# A nanobody on an STAS domain: reading the interface residue by residue

The target here was an STAS domain-containing protein from *Streptomyces*, and the sequence shown may be only one domain of it. STAS domains are best known from bacterial regulators called anti-sigma factor antagonists.

Target sequence: MTTSPDAEPHAASPSPGPRRTVRLALTGDLDHDTCGDLLRQVRLALREHEGAEELRLDCGELGAVDSMGLSTLLQIHREACRDGIGFRLDDIGPVLKRLLDLTGTYEHLHASQGPTTAADGQHP

The binder was a nanobody, a single antibody domain that meets its target mainly through three loops, CDR1, CDR2 and CDR3.

Starting binder sequence: QVQLQESGGGLVQAGGSLRLSCAASGNTSSIIIMGWYRQAPGKEREFVASISMFGYKIYADSVKGRFTISRDNAKNTVYLQMNSLKPEDTAVYYCAVVTSVSGRDDDLFDYWGQGTQVTVSS

Co-folded model of the target and the binder:
């Protein structure tokens, strides 16, 4: 929270608007060689944008995804949900969409993610 | 590179059972999906069943309730238990895997076995 106090009646409220969204474009392959860098980049972006309500990964320029890549997307989703941050994959091509369907992960990754349900974050 | 070796095919009477195996070797840690397809003479290859790296299973409607796909966590091997076999199940059964995909319109399955014959007699 870094907003200055306001004196105006309709001046900016501390949370005046729509969700804060962090966007990252995925480029090139997502595999064992690149997945660590992506995870680091996401963690840094979320740290630098405190109060983010949604993370969107743009897949329009995404290359090949292997098992490490898929696991990394699931890890990112898990970390975002734990912190109450919504998660979306944007511009998914048809082959990746089918992979997510065939692995049973598409609905999981795109389930509505409001503020985290405290119960999931509270249980061991 | 992934290599696939099917086994367990054969001749069986209608109502019988067979268990197919597909052993993967090579870069097996990259496997996302292992699945089974079949092709009868004069017909197109058709999907039978698949299992993902997370254990999610999908079956074709024609085999649901009769076939069970599973995997051995230690051996990089997928199994297809086929019960209540019918003459219509006669086909060459192929193991196939997905190890990576792009967001473009590419084929999903990128490695295939040589196939194992299953023949179900009346």
């Amino acid at each position: 929270m870094t907003t200055s106090p306001d004196a105006e009646p309709h001046a900016a409220s501390p949370s005046p608007g729509p969700r804060r969204t962090v966007r990252l474009a995925l480029t090139g392959d997502l595999d064992h060689d690149t997945c660590g860098d992506l995870l680091r980049q996401v963690r840094l972006a979320l740290r630098e944008h405190e109060g983010a309500e949604e993370l969107r990964l743009d897949c329009g320029e995404l290359g090949a995804v292997d098992s490490m890549g898929l696991s990394t997307l699931l890890q990112i989703h898990r970390e975002a949900c734990r912190d109450g941050i919504g998660f979306r994959l944007d511009d998914i091509g048809p082959v990746l969409k089918r992979l997510l369907d065939l692995t049973g992960t598409y609905e999981h990754l795109h389930a509505s993610q409001g503020p985290t349900t405290a119960a999931d974050g509270q249980h061991p | 590179q992934v290599q696939l070796q099917e086994s367990g095919g054969g001749l069986v009477q209608a109502g019988g059972s067979l268990r197919l195996s597909c052993a993967a070797s090579g870069n097996t840690s990259s496997i996302i999906i292992m699945g089974w397809y079949r092709q009868a003479p004069g017909k197109e290859r058709e999907f039978v069943a698949s299992i993902s790296m997370f254990g999610y299973k999908i079956y074709a409607d024609s085999v649901k309730g009769r076939f069970t796909i599973s995997r051995d966590n230690a051996k990089n091997t997928v199994y297809l238990q086929m019960n209540s076999l019918k003459p219509e199940d006669t086909a060459v059964y192929y193991c196939a895997v997905v190890t990576s995909v792009s967001g473009r319109d590419d084929d999903l399955f990128d490695y295939w076995g040589q196939g194992t014959q299953v023949t179900v007699s009346s």

Residues are numbered sequentially along each chain, not by an antibody scheme. Every structure and every verdict on binding below came from computation, and no experiment stands behind any of them.

In the starting model, all three loops sat on a surface built from two target helices and the loops beside them. From CDR1, Ile32 and Ile33 reached target residues Ser67, Leu99 and Leu102. From CDR2, Phe54 lay over Leu70 and Leu74, while Ser52 and Tyr56 met Thr103. From CDR3, Val101 paired backbone to backbone with the target's Val65, and Leu108 rested on Arg98. Much of this surface was greasy, with polar and charged residues around it. Each mutation below was made on the running best, which at first was this starting design.

## CDR3 at positions 103 and 101

The first mutation was Gly103→Arg. Binder Gly103 had no side chain to offer and only grazed the target around Gly63, Gly93 and Leu96. The verdict on Gly103→Arg was strongly reduced predicted binding, and the running best stayed put. The model could not place this variant with any confidence, so there were no new contacts to read. Arginine is far larger than glycine, and its bulk may have been hard to fit in this design.

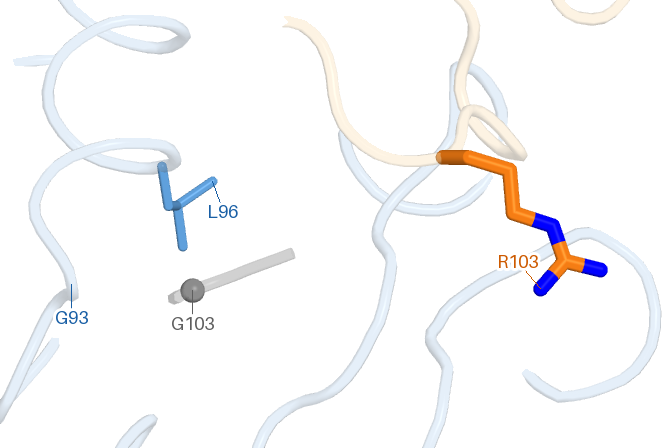
Binder Gly103→Arg near target Gly93 and Leu96, with the old side chain in gray, the new one in orange and the target's residues in blue, laid onto the earlier design's pose. Here and below, any dashes link polar atoms that lie close in one sampled model; the text counts only contacts that most of the models share.

Next came Val101→Ser. Val101 touched the target's Val95 and Leu99 as well as pairing with Val65 through its backbone. The Val101→Ser variant showed much weaker predicted binding to the target, and it was dropped. Again no reliable placement emerged. Serine is smaller and more polar, so it was probably a poor partner for those greasy neighbors.

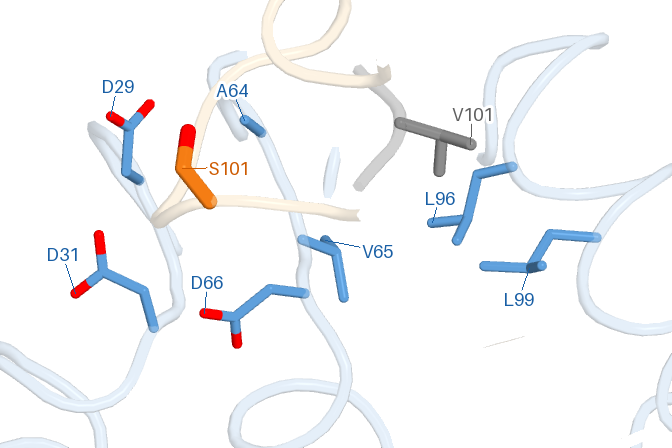
Binder Val101→Ser, laid onto the earlier design's pose, with Val65, Leu96 and Leu99 among the target residues drawn.

## CDR2 over the Leu70 and Leu74 patch

Phe54 of the binder covered target residues Leu70, Leu74 and Thr105. The mutation was Phe54→Trp, one aromatic ring system for a larger one. Phe54→Trp on the target: probable impairment, and a large one by prediction. The running best was kept. No trustworthy pose came back, and the contacts offer no direct explanation; the extra bulk may not have suited this design.

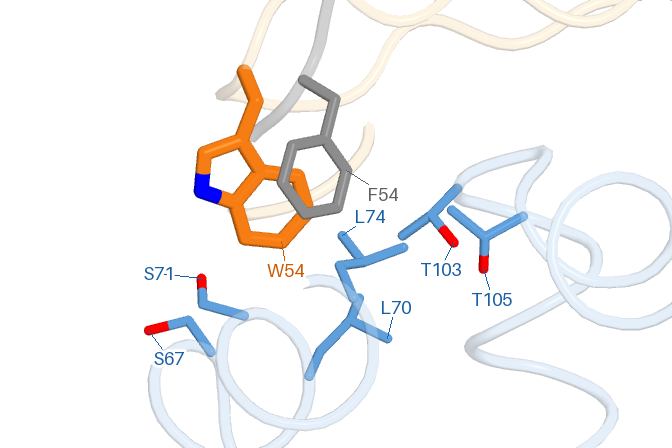
Binder Phe54→Trp beside target residues Leu70, Leu74 and Thr105.

At the same position, still on the starting design, came Phe54→Val, which keeps the greasy character but trims the size. Within the binder, the Phe54→Val change was predicted to decrease affinity for the target sharply, and it was not carried forward. The model did not settle on a pose. Valine's smaller surface may have covered the leucines less well here.

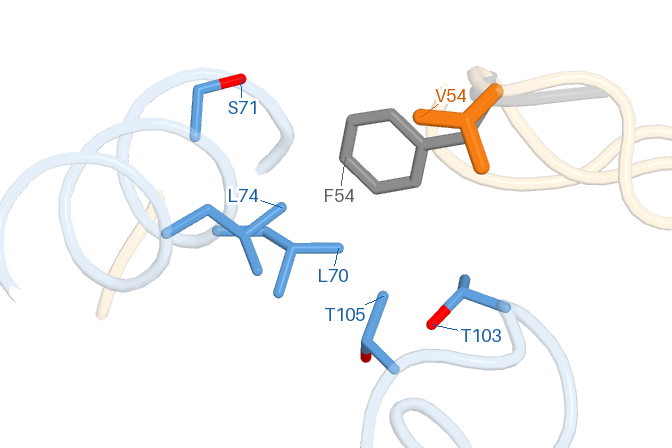
Binder Phe54→Val, laid onto the earlier design's pose, with target residues Leu70, Leu74 and Thr105.

Phe54→Leu put a larger greasy side chain than valine over the same patch, though without a ring. The verdict on Phe54→Leu was a large predicted loss of binding, leaving the running best unchanged. This variant, too, lacked a dependable pose. A greasy side chain was evidently not enough by itself in this design, and the missing aromatic ring may have mattered.

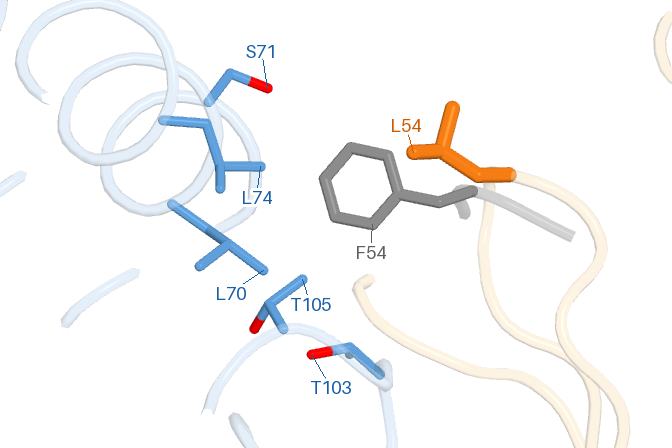
Binder Phe54→Leu, laid onto the earlier design's pose, with target residues Leu70, Leu74 and Thr105.

## CDR3 beside Arg98

Leu108→Ile was a subtle swap: same atoms, same greasiness, different branching. Leu108 had rested against the target's Arg98. The Leu108→Ile variant showed much reduced predicted binding to the target, and the running best stood. No confident placement was found. With size and polarity so nearly matched, simple chemistry does not explain so large a drop; a difference in shape is the most that can be suggested.

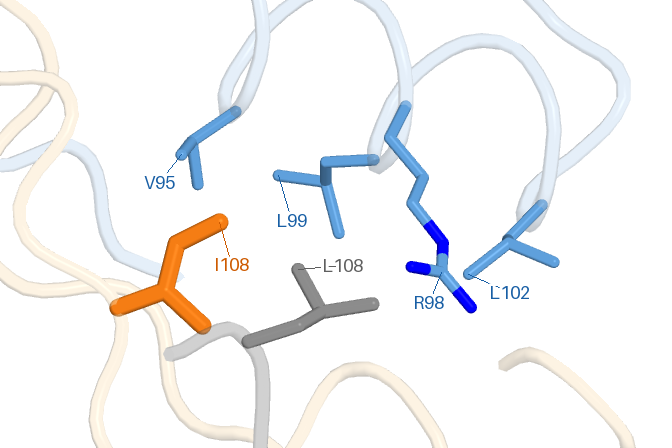
Binder Leu108→Ile, laid onto the earlier design's pose, near target residues Val95, Arg98, Leu99 and Leu102.

## CDR1 and CDR2 around Leu102 and Thr103

Ile33→Val shortened a CDR1 side chain that touched target residues Leu99, Leu102 and Thr103. Ile33→Val on the target: probable improvement, by prediction. This variant became the running best. Val33 now made only light contact with the same three residues, while the binder's Phe109 gained contact with Leu102. The smaller side chain may have left room for that aromatic one.

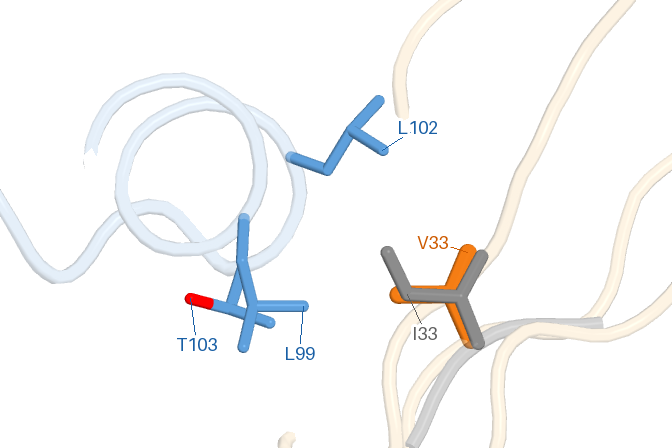
Binder Ile33→Val with target residues Leu99, Leu102 and Thr103.

On that new background came Tyr56→His. Tyr56, in CDR2, lay against target residues Leu102, Thr103 and Gly104. Within the binder, the Tyr56→His change was predicted to increase affinity for the target, and it was carried forward. His56 kept Thr103 and Gly104 but let go of Leu102. A smaller, more polar ring may suit the threonine and glycine better.

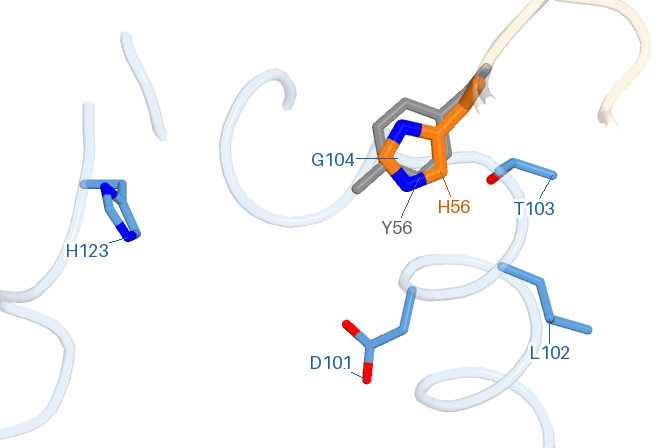
Binder Tyr56→His near target residues Leu102, Thr103 and Gly104.

Ser52→Val followed, also facing the target's Thr103 from CDR2. The verdict on Ser52→Val was strongly reduced predicted binding, and the running best remained. The modelling gave no firm pose. Valine is greasy where serine carries a hydroxyl, which was probably a worse match for polar Thr103.

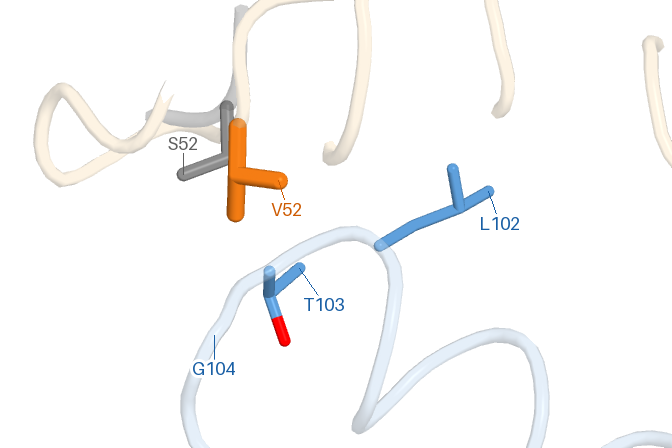
Binder Ser52→Val, laid onto the earlier design's pose, with target residues Leu102, Thr103 and Gly104.

## CDR3 near Arg98 and Ala64

Asp106→Ser removed a negative charge that came only marginally close to the target's Arg98. The Asp106→Ser variant showed essentially unchanged predicted binding to the target, so it did not displace the running best. Ser106 had the same marginal contact. The charge was probably too loosely engaged with Arg98 to count for much.

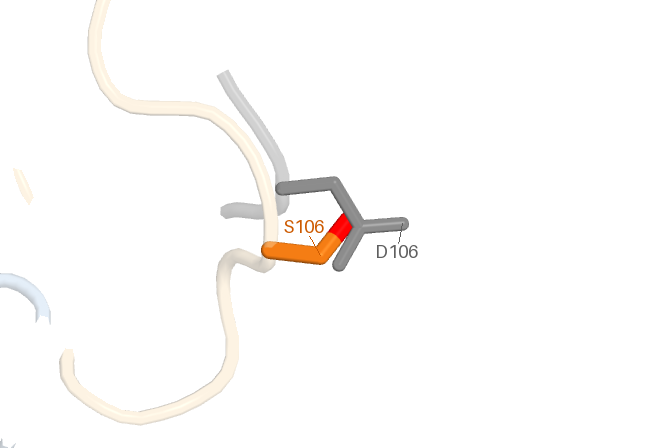
Binder Asp106→Ser, with no target residue close enough to be drawn.

Ser102→Ile replaced a small polar residue that sat against the target's Ala64. Ser102→Ile on the target: probable impairment, by prediction, and it was set aside. Ile102 still touched Ala64, so the contacts alone do not account for the loss. The added greasy bulk may have been unwelcome.

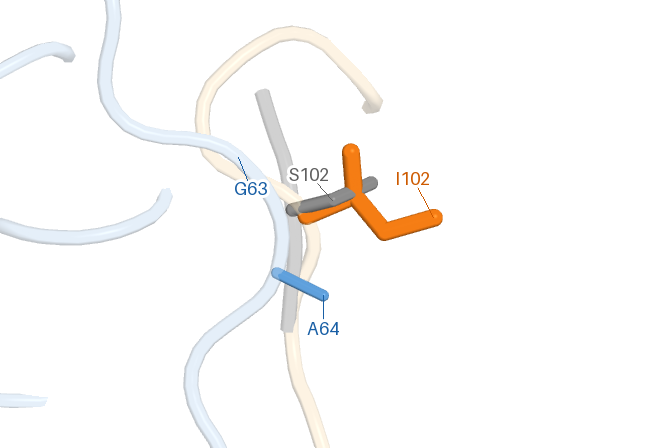
Binder Ser102→Ile beside target residues Gly63 and Ala64.

## CDR2 and CDR3 revisited

His56→Met acted on the histidine now in the running best, which touched target residues Thr103 and Gly104. Within the binder, the His56→Met change was predicted to decrease affinity for the target greatly, and it was rejected. The binder moved to a different pose, where Met56 met the target's Leu30, Thr34, Leu38 and Gln41 and its backbone hydrogen-bonded to Gln41. Methionine has neither a ring nor histidine's polarity, which may be why the original site lost its hold.

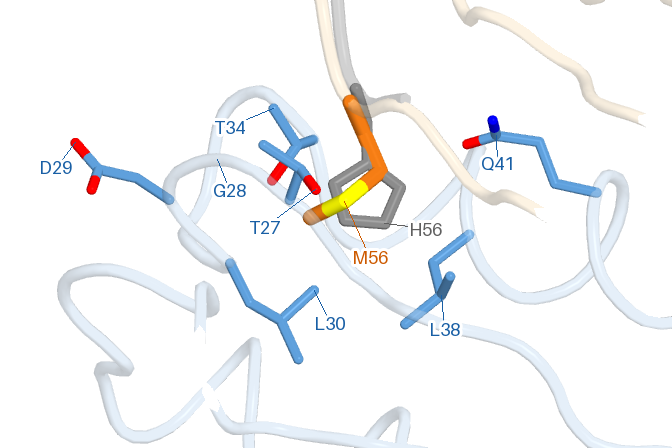
Binder His56→Met in the new pose, the old binder laid onto it, with Leu30, Thr34, Leu38 and Gln41 among the target residues drawn.

Gly103→Arg now appeared on a binder carrying Val33 and His56. Gly103 here only brushed the target's Val95. The verdict on Gly103→Arg was improved predicted binding, and it became the running best. Arg103 formed a salt bridge with the target's Asp91, and its side chain hydrogen-bonded to the backbone of Cys59, Gly60 and Asp91. Opposite charges offer a plausible reason for the gain. Why the same mutation fared so badly on the starting design is not shown by the contacts; only the background had changed.

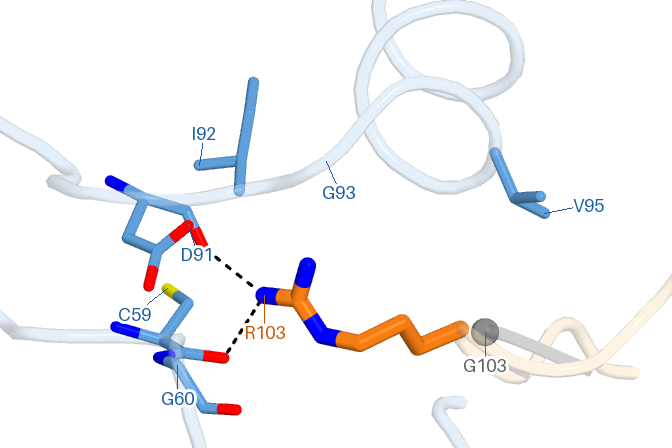
Binder Gly103→Arg with target residues Cys59, Gly60 and Asp91 among those drawn.

Phe54→Ser exchanged the aromatic ring for a small polar group. In this background Phe54 touched the target's Thr103 as well as Leu70, Leu74 and Thr105. The Phe54→Ser variant showed roughly unchanged predicted binding to the target, and the running best was retained. Ser54 kept only a faint touch on Thr103, and Arg103 lost its hydrogen bond to Gly60. The contacts do not explain why so little was lost, though the rest of the interface may have compensated.

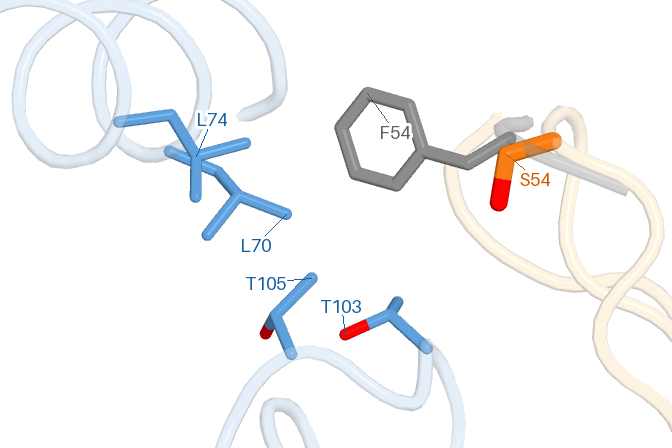
Binder Phe54→Ser with target residues Leu70, Leu74, Thr103 and Thr105.

Ser100→Pro changed a CDR3 residue lying against the target's Asp66. Ser100→Pro on the target: probable impairment, predicted to be large, so it went no further. Pro100 still touched Asp66, so the contact itself does not explain the fall. Losing a polar hydroxyl beside a charged residue may have contributed.

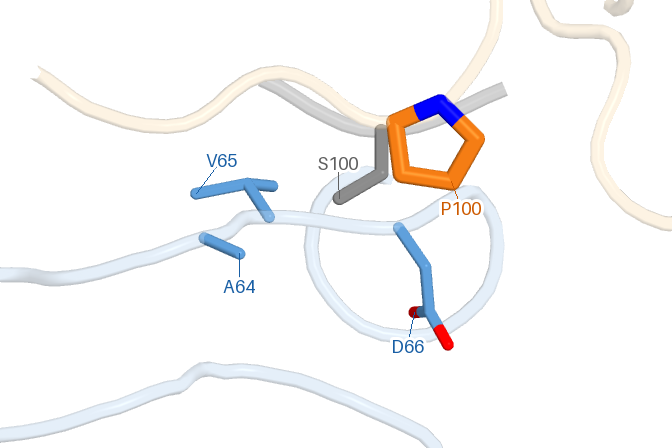
Binder Ser100→Pro with target residues Ala64, Val65 and Asp66.

Phe54→Asp set a negative charge where Phe54 had covered the two leucines and two threonines. Within the binder, the Phe54→Asp change was predicted to decrease affinity for the target severely, and it was discarded. Asp54 made only slight contact with the target's Ser71. A charged group is a poor partner for a greasy patch, which probably explains much of the loss.

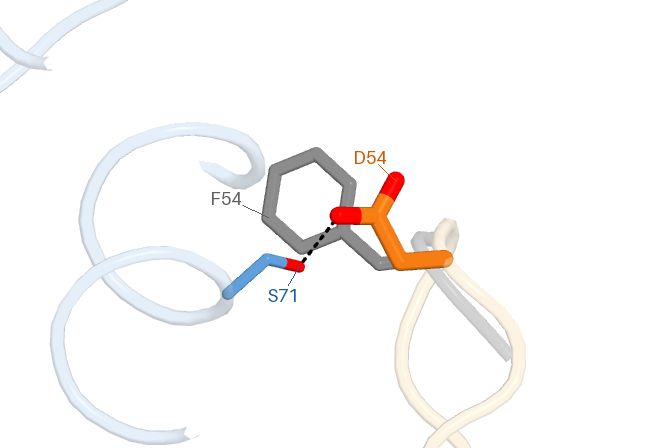
Binder Phe54→Asp in the new pose, the old binder laid onto it, with target residue Ser71.

## The final binder

The overall best carried Ile33→Val, Tyr56→His and Gly103→Arg, and was predicted to bind far better than the starting design.

Final binder sequence: QVQLQESGGGLVQAGGSLRLSCAASGNTSSIIVMGWYRQAPGKEREFVASISMFGHKIYADSVKGRFTISRDNAKNTVYLQMNSLKPEDTAVYYCAVVTSVSRRDDDLFDYWGQGTQVTVSS

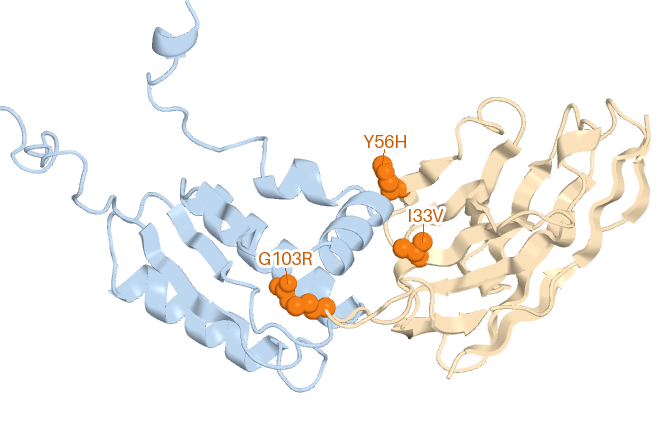
The whole final complex, with the target in pale blue, the binder in pale orange and the side chains that differ from the start as orange spheres.

## What this target wants from a binder

The predictions favor a greasy core with polar contacts around it. In CDR3, they favor valine at 101, against the target's Val95, Leu96 and Leu99, and leucine at 108; serine and isoleucine, respectively, cost a great deal. In CDR1, valine at 33 was preferred to isoleucine.

Around the target's Thr103, they favor a small polar serine at 52 and histidine at 56, with valine and methionine, respectively, to be avoided. Serine is also the safer choice at 100 and 102, while 106 seems indifferent to losing its charge.

Arginine at 103 is favored for reaching Asp91, but only alongside Val33 and His56; which of those two mattered was never separated. Position 54 calls for similar caution. Phenylalanine is the safe choice, since tryptophan, valine and leucine all failed on the starting design, yet serine nearly held level later. The clearest warning there is against a negative charge.